# Editing an antibody against a colicin immunity domain

The target is a colicin immunity domain-containing protein from Clostridium, possibly just one domain of it. The site spans helices and adjoining loops, mixing acidic and hydrophobic side chains.

Target sequence: MISEKLINLTKYYVLHERTKEEMIEFCNQYDVIFSNFAEEIFTEVNDVVYEILDEIFRIVDSYEPNEDIRNSEPYCIDEVSLKNNVKNELKDSDVNGLKRL

Starting antibody Fv: VH: EVQLQQSGPELVKPGASVKMSCKASGYALPLYAIHWNKQSHGKSLEWIGYIAPALDIIGYNHKFKGKATLTVDKSSSTAYMDVRTLTSEDSAVYYCGRIGAREGSYWGQGTTLTVSS VL: DVLMTQTPLSLPVSLGDQASISCRSSQTLRPGNPRNKLEWYLQKPGQSPKLLIYKGKYKASGVPDRFSGSGSGTDFTLKISRVEAEDLGVYYCFQYYQNPYTFGGGTKLEIK

Predicted starting complex, target first:
């Protein structure tokens, strides 16, 4: 399932030490996969899991490694917030939802 | 230094297939998606698709589904694109690249394909 | 498919002029997300495209300050405050919001 691959991609990047370039690439791949397969993902998972993946999609959009841009864009987040916010989304809901699928 | 080195120009007959390569160096290929683009002479670019090697995820532009096939050999750090059932409309420069990056462009130099009788 | 319409198709300038290039998408490139999935590229003759602007308005690394991007949703603008000879070539906008990802038709910046 594409949804499982997307979650595995997310863990592969977020649960390990990564460079800024690698975290930029995570965000780009998440964007690409979610936007390419959103309808398929919607049919593969329940509403709870879909909302988690959609929230991660919003989180990765807000990641900006350039400090000057972050200082001028109040919704942009740094690498620490990116990892923490994504980990929190993965932790509480997706394990139970994915096991049912 | 990040580099994407593409295979040389191809001159092929209609109805044949061609397989072109894109060798990555200066980074860990499995961590990065490779996108492929087509540019016919004097025209804009068309996005063909992408391959994300770490998880074997491939997305295609519907216009190229069944026409182009994307693969990766992780051991040689090389991405491939196979284009089948060639016609003169497939004559173009084909680029591999990393898209959506903020650190500047990482595009190959292009592979020129000429399909001629 | 998202149609990307660039205007003008050709933009003749003198060195030192300001230049402004427009790109319009047939759908919003920012539904539900704060930033636009829109890039600007420059392609010089015989070269591969080079990224100039990401997410509609941010300069890529190493891009001179004379380049700026603006706009949101469906309407985007690339501006060059003082055109230099190295800026000549074809400019493309590119959306990666929705498959298939699509380029605009291009704008050729050339000396008058």
């Amino acid at each position: 399932m594409i949804s499982e691959k997307l979650i595995n991609l997310t863990k592969y990047y977020v649960l390990h030490e990564r460079t800024k370039e690698e975290m930029i690439e995570f965000c780009n791949q998440y964007d690409v996969i979610f936007s390419n397969f959103a309808e398929e993902i919607f049919t593969e998972v329940n509403d709870v899991v879909y909302e988690i993946l959609d929230e991660i999609f919003r989180i990765v959009d807000s990641y900006e490694p350039n400090e000057d841009i972050r200082n001028s864009e109040p919704y942009c987040i740094d690498e620490v917030s990116l990892k923490n916010n994504v980990k929190n989304e993965l932790k509480d809901s997706d394990v139970n939802g994915l096991k049912r699928l | 230094e990040v580099q994407l080195q593409q295979s040389g120009p191809e001159l092929v007959k209609p109805g044949a297939s061609v397989k072109m390569s894109c060798k990555a160096s200066g980074y860990a290929l499995p961590l990065y998606a490779i996108h492929w683009n087509k540019q016919s002479h004097g025209k804009s670019l068309e996005w063909i698709g992408y391959i994300a090697p770490a998880l074997d995820i491939i997305g295609y532009n519907h216009k190229f589904k069944g026409k182009a096939t994307l693969t990766v050999d992780k051991s040689s750090s090389t991405a491939y694109m196979d284009v089948r059932t060639l016609t003169s409309e497939d004559s173009a420069v084909y680029y591999c690249g990393r898209i959506g990056a903020r650190e500047g462009s990482y595009w190959g130099q292009g592979t020129t394909l000429t399909v001629s009788s | 498919d998202v149609l990307m319409t660039q205007t003008p198709l050709s933009l003749p300038v003198s060195l030192g002029d300001q230049a402004s290039i427009s790109c319009r998408s047939s759908q919003t490139l920012r539904p539900g997300n704060p930033r636009n999935k829109l890039e600007w590229y420059l392609q010089k003759p015989g070269q591969s495209p080079k990224l100039l602007i990401y997410k509609g308005k941010y300069k890529a690394s190493g891009v001179p300050d004379r380049f700026s991007g603006s706009g949101s949703g469906t309407d985007f603008t690339l501006k060059i405050s003082r055109v230099e000879a190295e800026d000549l070539g074809v400019y493309y906008c590119f959306q990666y919001y929705q498959n298939p990802y699509t380029f605009g038709g291009g704008t050729k910046l050339e000396i008058k």

Binder residues are marked HC (heavy chain) or LC (light chain), and unmarked residues belong to the target. Numbering is sequential along each chain. Every structure here is modelled, and every effect on binding comes from a computed assessment of the interface rather than an experiment. Each trial edits the incumbent, the best design so far.

## Trial 1

Q: What happens on changing HC glutamate 103 to leucine in CDR-H3 and LC arginine 35 to leucine in CDR-L1?

A: Predicted affinity is lower. HC Leu103 gains packing against Ile24 and Pro65, but LC Leu35 forfeits hydrogen bonds to Asp61 and Tyr63 and a salt bridge to Glu64. Those polar losses probably outweigh the gain.

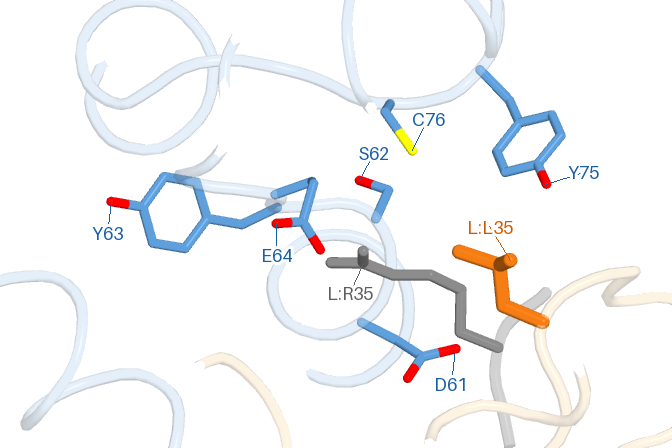
LC arginine 35 (gray) to leucine (orange), with target Asp61, Tyr63 and Glu64 in blue. Here and below, any dashes link polar atoms that lie close in one sampled model; only those that persist from model to model count as bonds in the text.

## Trial 2

Q: How does LC asparagine 99 to arginine fare in CDR-L3?

A: It is predicted to be deleterious. Arginine lies against Asn36 and Phe37 but loses the hydrogen bond to Asn36, suggesting that the short amide fits better.

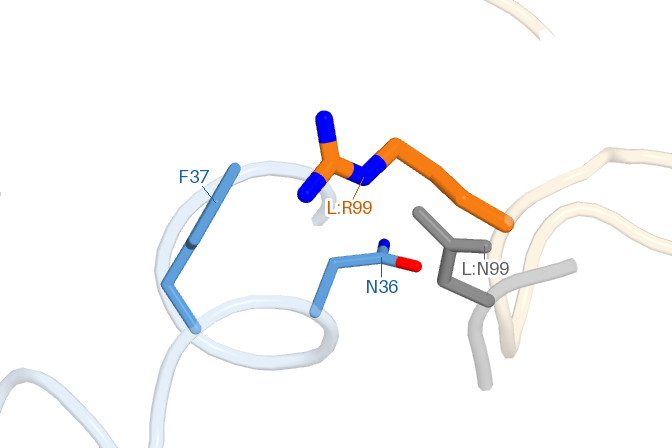
LC asparagine 99 to arginine, beside target Asn36 and Phe37.

## Trial 3

Q: What about LC lysine 57 to tyrosine in CDR-L2, with LC tyrosine 97 to glutamine in CDR-L3?

A: The pair is far inferior by the score. LC Lys57 formed a salt bridge with Glu73, while LC Tyr97 only grazed Ser35. The variant cannot be placed reliably, so its contacts offer no explanation.

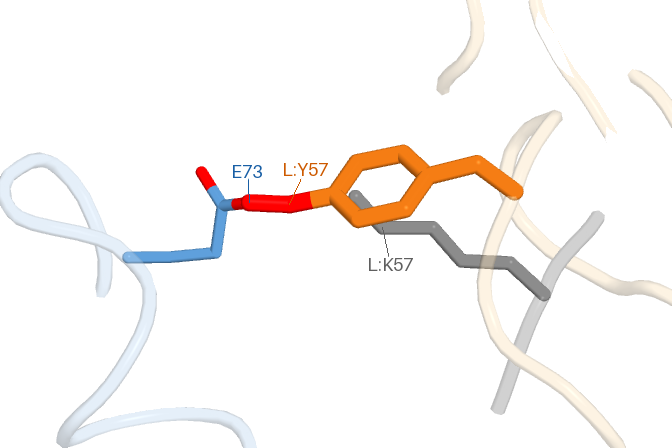
LC lysine 57 to tyrosine, with target Glu73.

## Trial 4

Q: What follows from LC asparagine 33 to glutamate in CDR-L1?

A: The edit is predicted to be neutral and is not kept. Packing against Phe57 and Asp61 gives way to a negative charge near Asp61. A new salt bridge from LC Arg35 to Asp61 may offset the repulsion.

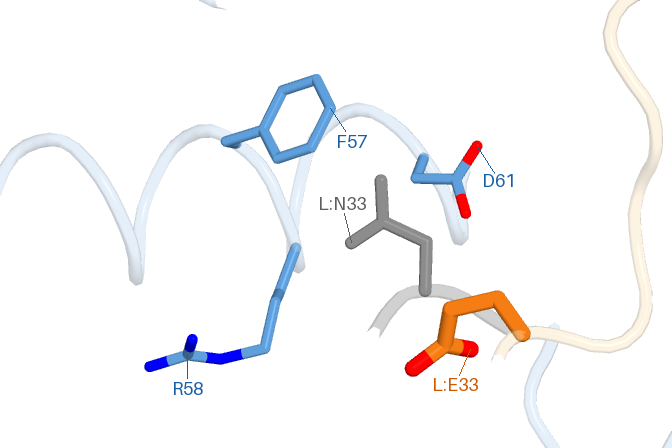
LC asparagine 33 to glutamate, near target Phe57 and Asp61.

## Trial 5

Q: Suppose we change HC isoleucine 57 to valine in CDR-H2 and HC isoleucine 99 to tryptophan in CDR-H3?

A: Predicted affinity is about unchanged, and the incumbent stays. The smaller valine keeps Phe37 but loses Lys5 and Ile33, while tryptophan reaches Asn28 and Val32. Loss and gain may cancel.

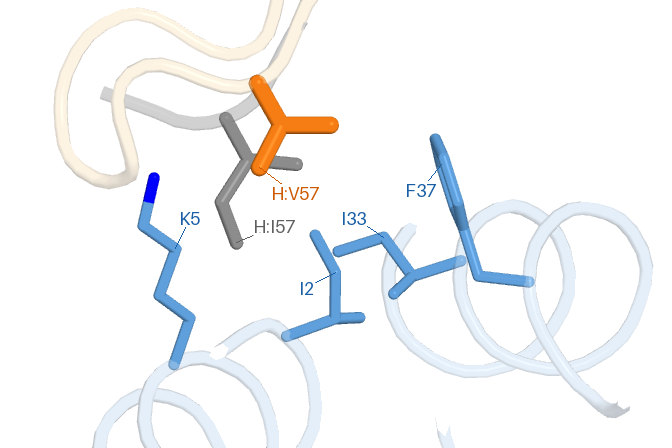
HC isoleucine 57 to valine, with target Lys5, Ile33 and Phe37.

## Trial 6

Q: And HC isoleucine 57 to leucine, with LC tyrosine 58 to histidine in CDR-L2?

A: This is a poorer predicted binder. Leucine loses contact with Lys5. Histidine still meets Ile69 but gives up tyrosine's packing and hydrogen bond with Glu73. Either edit could be responsible.

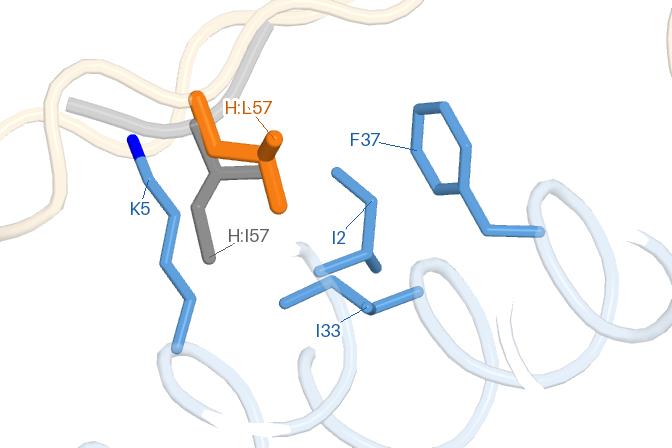
HC isoleucine 57 to leucine, with target Lys5, Ile33 and Phe37.

## Trial 7

Q: What does LC tyrosine 58 to arginine do alone?

A: Predicted affinity is far lower. Arginine keeps Ile69 and trades the Glu73 contacts for a salt bridge to Glu64. Elsewhere, the heavy chain loses bonds to Glu21 and Asn28, hinting that the tyrosine helps position the whole antibody.

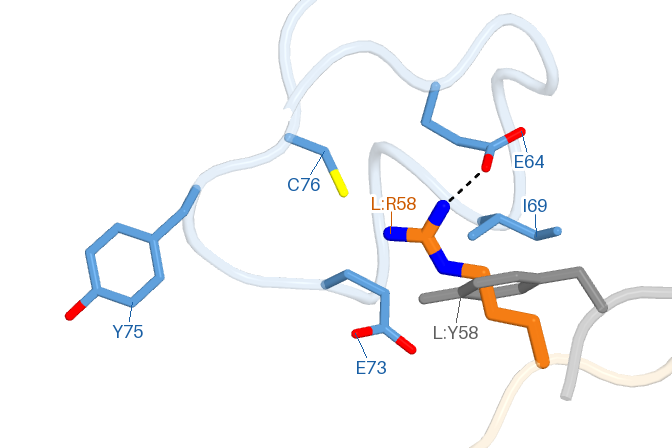
LC tyrosine 58 to arginine, among target Glu64, Ile69 and Glu73.

## Trial 8

Q: What comes of HC alanine 33 to lysine in CDR-H1, plus LC glycine 32 to tryptophan in CDR-L1?

A: Together they are predicted to be strongly deleterious. HC Ala33 sat against Gln29, its backbone hydrogen-bonded to Glu25, and LC Gly32 skimmed Arg58. Crowding by the larger side chains is plausible, but no dependable model of the complex emerges to show it.

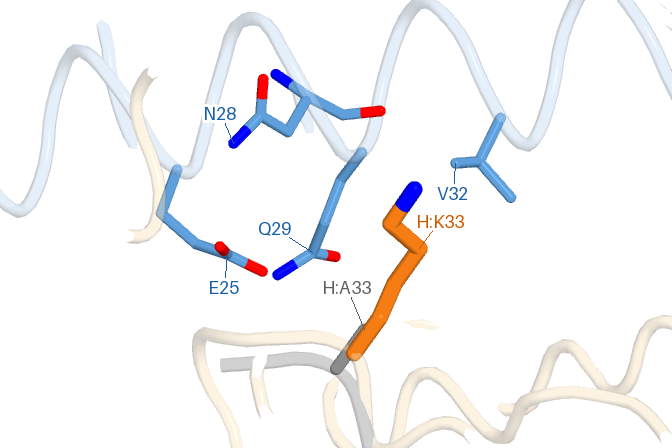
HC alanine 33 to lysine, laid onto the incumbent's pose near target Glu25 and Gln29.

## Trial 9

Q: How about LC arginine 35 to proline, with LC tyrosine 101 to tryptophan in CDR-L3?

A: The variant is predicted to bind more weakly. Proline, which cannot donate hydrogen bonds, merely rests against Asp61. Tryptophan exchanges hydrogen bonds to Ser35 and Asn36 for packing with Val32 and Asn36. Both polar losses may contribute.

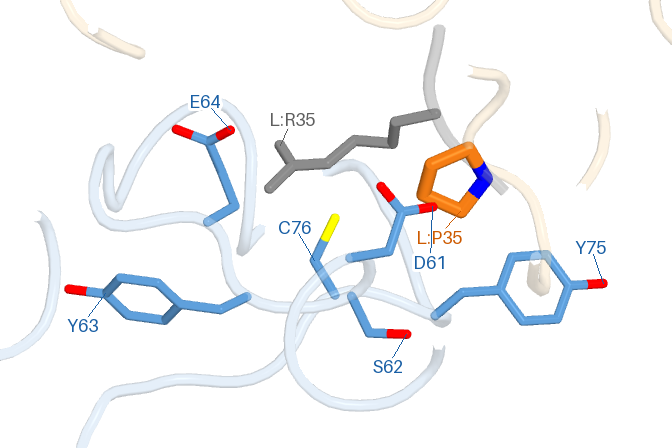
LC arginine 35 to proline, with target Asp61, Tyr63 and Glu64.

## Trial 10

Q: Where does HC isoleucine 57 to tyrosine lead?

A: It is inferior by the score. The ring retains Ile33 and Phe37 but loses Lys5, and the salt bridge from LC Lys37 to Asp61 disappears. The extra bulk may shift the antibody.

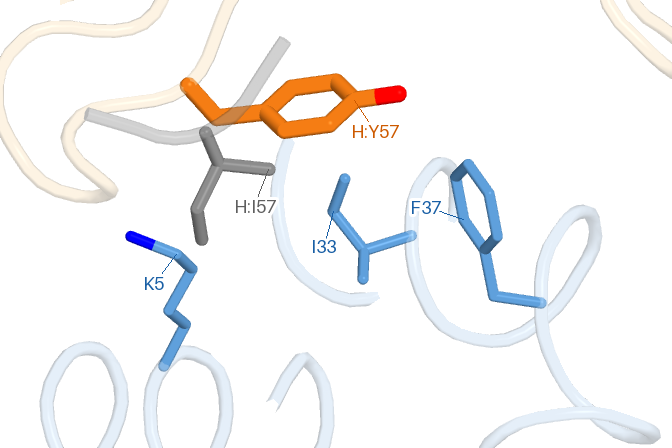
HC isoleucine 57 to tyrosine, beside target Lys5, Ile33 and Phe37.

## Trial 11

Q: What is the effect of HC alanine 54 to leucine in CDR-H2?

A: Predicted affinity hardly moves, so the starting design remains the incumbent. Leucine reaches Tyr12 where alanine had no lasting contact, but that packing apparently adds little.

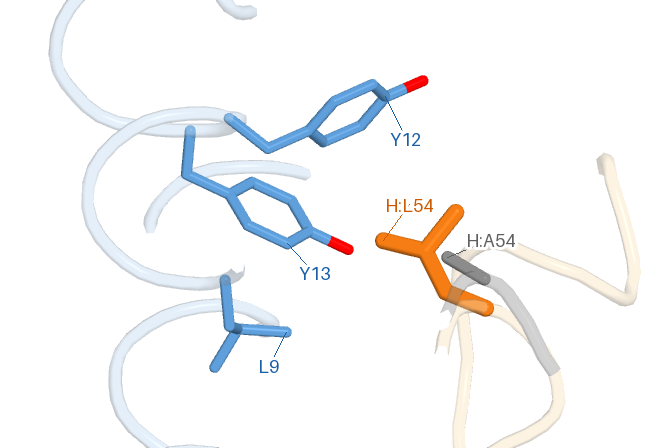
HC alanine 54 to leucine, near target Leu9, Tyr12 and Tyr13.

## Trial 12

Q: What happens with HC leucine 31 to serine in CDR-H1?

A: The variant is predicted to bind more tightly and becomes the incumbent. Serine gives up contacts with Tyr12, Tyr13 and Glu22 but keeps a backbone hydrogen bond to Gln29. Meanwhile, HC Ile57 reaches Ile2 and HC Arg98 forms a salt bridge with Glu25. The smaller side chain may let the heavy chain settle more favorably.

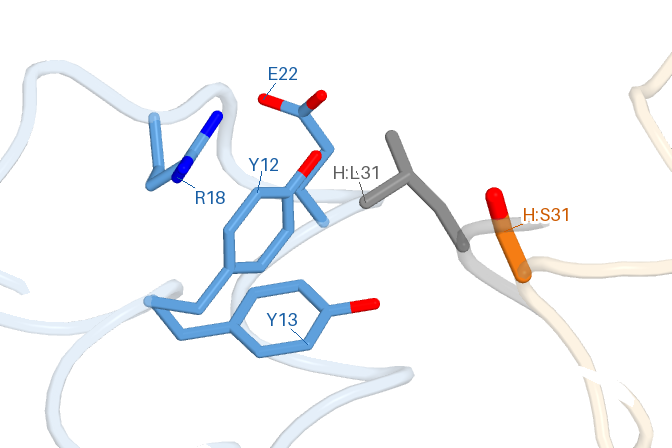
HC leucine 31 to serine, with target Tyr12, Tyr13 and Glu22.

## Trial 13

Q: And HC alanine 54 to tryptophan, with HC arginine 98 to asparagine in CDR-H3?

A: The pair is predicted to be beneficial, and both edits carry forward. Neither new residue holds a lasting target contact, and the Glu25 salt bridge goes. However, HC Arg102 gains packing against Cys27 and hydrogen bonds to Asn28. The benefit may be indirect, through a rearranged CDR-H3, and cannot be assigned to either edit.

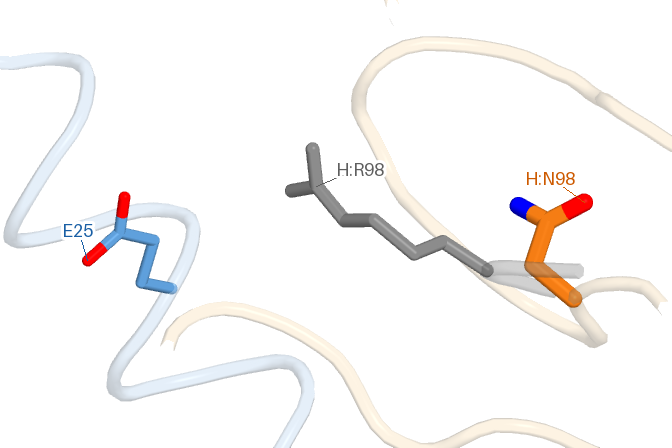
HC arginine 98 to asparagine, with target Glu25.

## Trial 14

Q: What about HC alanine 33 to valine, with HC alanine 101 to isoleucine in CDR-H3?

A: Predicted affinity is lower than the incumbent's. Valine gains contact with Gln29, while isoleucine, like alanine, only brushes Asn28. HC Arg102 loses its Cys27 packing and backbone hydrogen bond to Asn28, so the added bulk may disturb its seating.

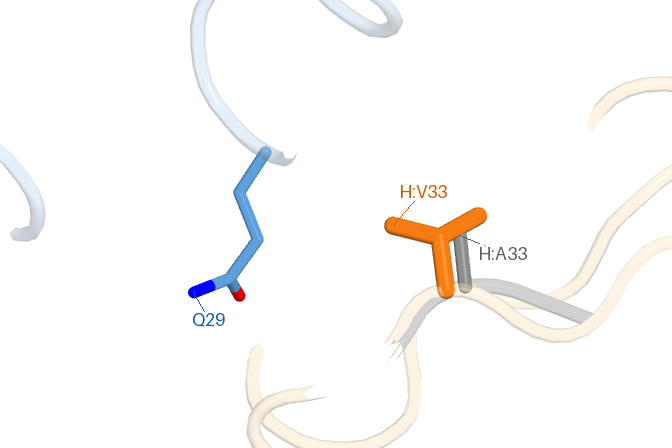
HC alanine 33 to valine, beside target Gln29.

## Trial 15

Q: How do HC arginine 102 to tyrosine in CDR-H3 and LC glycine 32 to tyrosine fare?

A: They make a poorer predicted binder. LC Tyr32 now leans on Arg58. HC Tyr102 contacts Ile24, Tyr63 and Pro65 but lacks arginine's salt bridge to Asp31 and hydrogen bonds to Asn28 and Val60. The rings probably cannot compensate for that network.

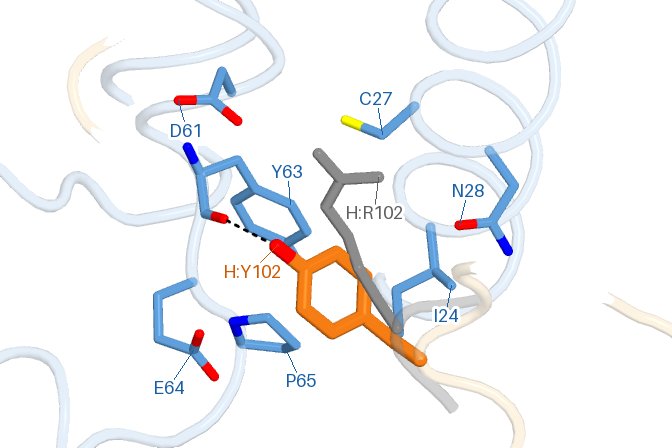
HC arginine 102 to tyrosine, among target Ile24, Asn28, Tyr63 and Pro65.

## Trial 16

Q: What results from LC tyrosine 58 to valine with LC tyrosine 97 to glutamine?

A: The variant is predicted to bind far more weakly. Valine keeps Ile69 but loses Glu73, echoing the other replacements there. Glutamine, like the tyrosine before it, scarcely meets Ser35 and Phe57. That edit also accompanied trial 3's large drop, so LC Tyr97 may support the binder's loops, though it is never changed alone.

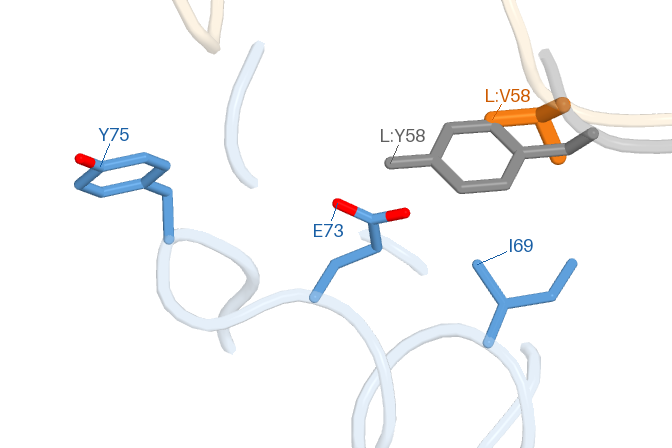
LC tyrosine 58 to valine, with target Ile69, Glu73 and Tyr75.

## What the target wants

The best design comes from trial 13 and is far superior to the start by the score. It carries HC leucine 31 to serine, HC alanine 54 to tryptophan and HC arginine 98 to asparagine.

Final sequence: VH: EVQLQQSGPELVKPGASVKMSCKASGYALPSYAIHWNKQSHGKSLEWIGYIAPWLDIIGYNHKFKGKATLTVDKSSSTAYMDVRTLTSEDSAVYYCGNIGAREGSYWGQGTTLTVSS VL: DVLMTQTPLSLPVSLGDQASISCRSSQTLRPGNPRNKLEWYLQKPGQSPKLLIYKGKYKASGVPDRFSGSGSGTDFTLKISRVEAEDLGVYYCFQYYQNPYTFGGGTKLEIK

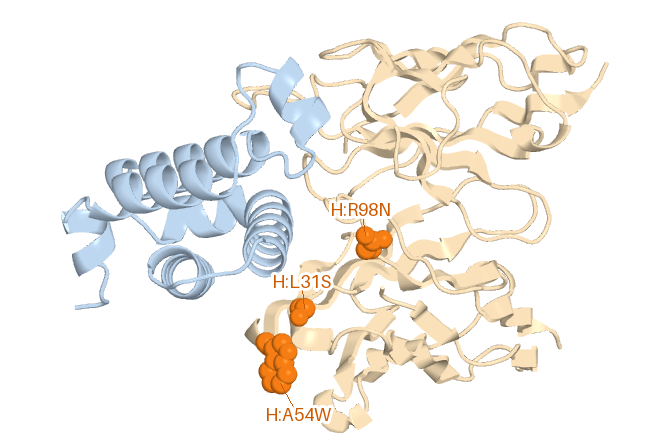
The final complex, with the target pale blue, the binder pale orange and the changed side chains as orange spheres.

The predictions favor well-placed positive charges facing the target's acids: HC Arg102 at Asp31, LC Arg35 at Glu64, LC Lys37 and LC Lys55 at Asp61, and LC Lys57 at Glu73. They also favor hydrogen-bonding side chains, with LC Tyr58 at Glu73 and LC Asn99 and LC Tyr101 at Asn36. Several of these preferences rest only on modelled contacts or paired edits.

On the heavy chain, the models prefer isoleucine at position 57 against the hydrophobic Ile33 and Phe37, and a small serine at position 31. They disfavor stripping the polar networks of LC Arg35 or HC Arg102, replacing LC Tyr58 and, less certainly, enlarging HC Ala33 or replacing LC Tyr97.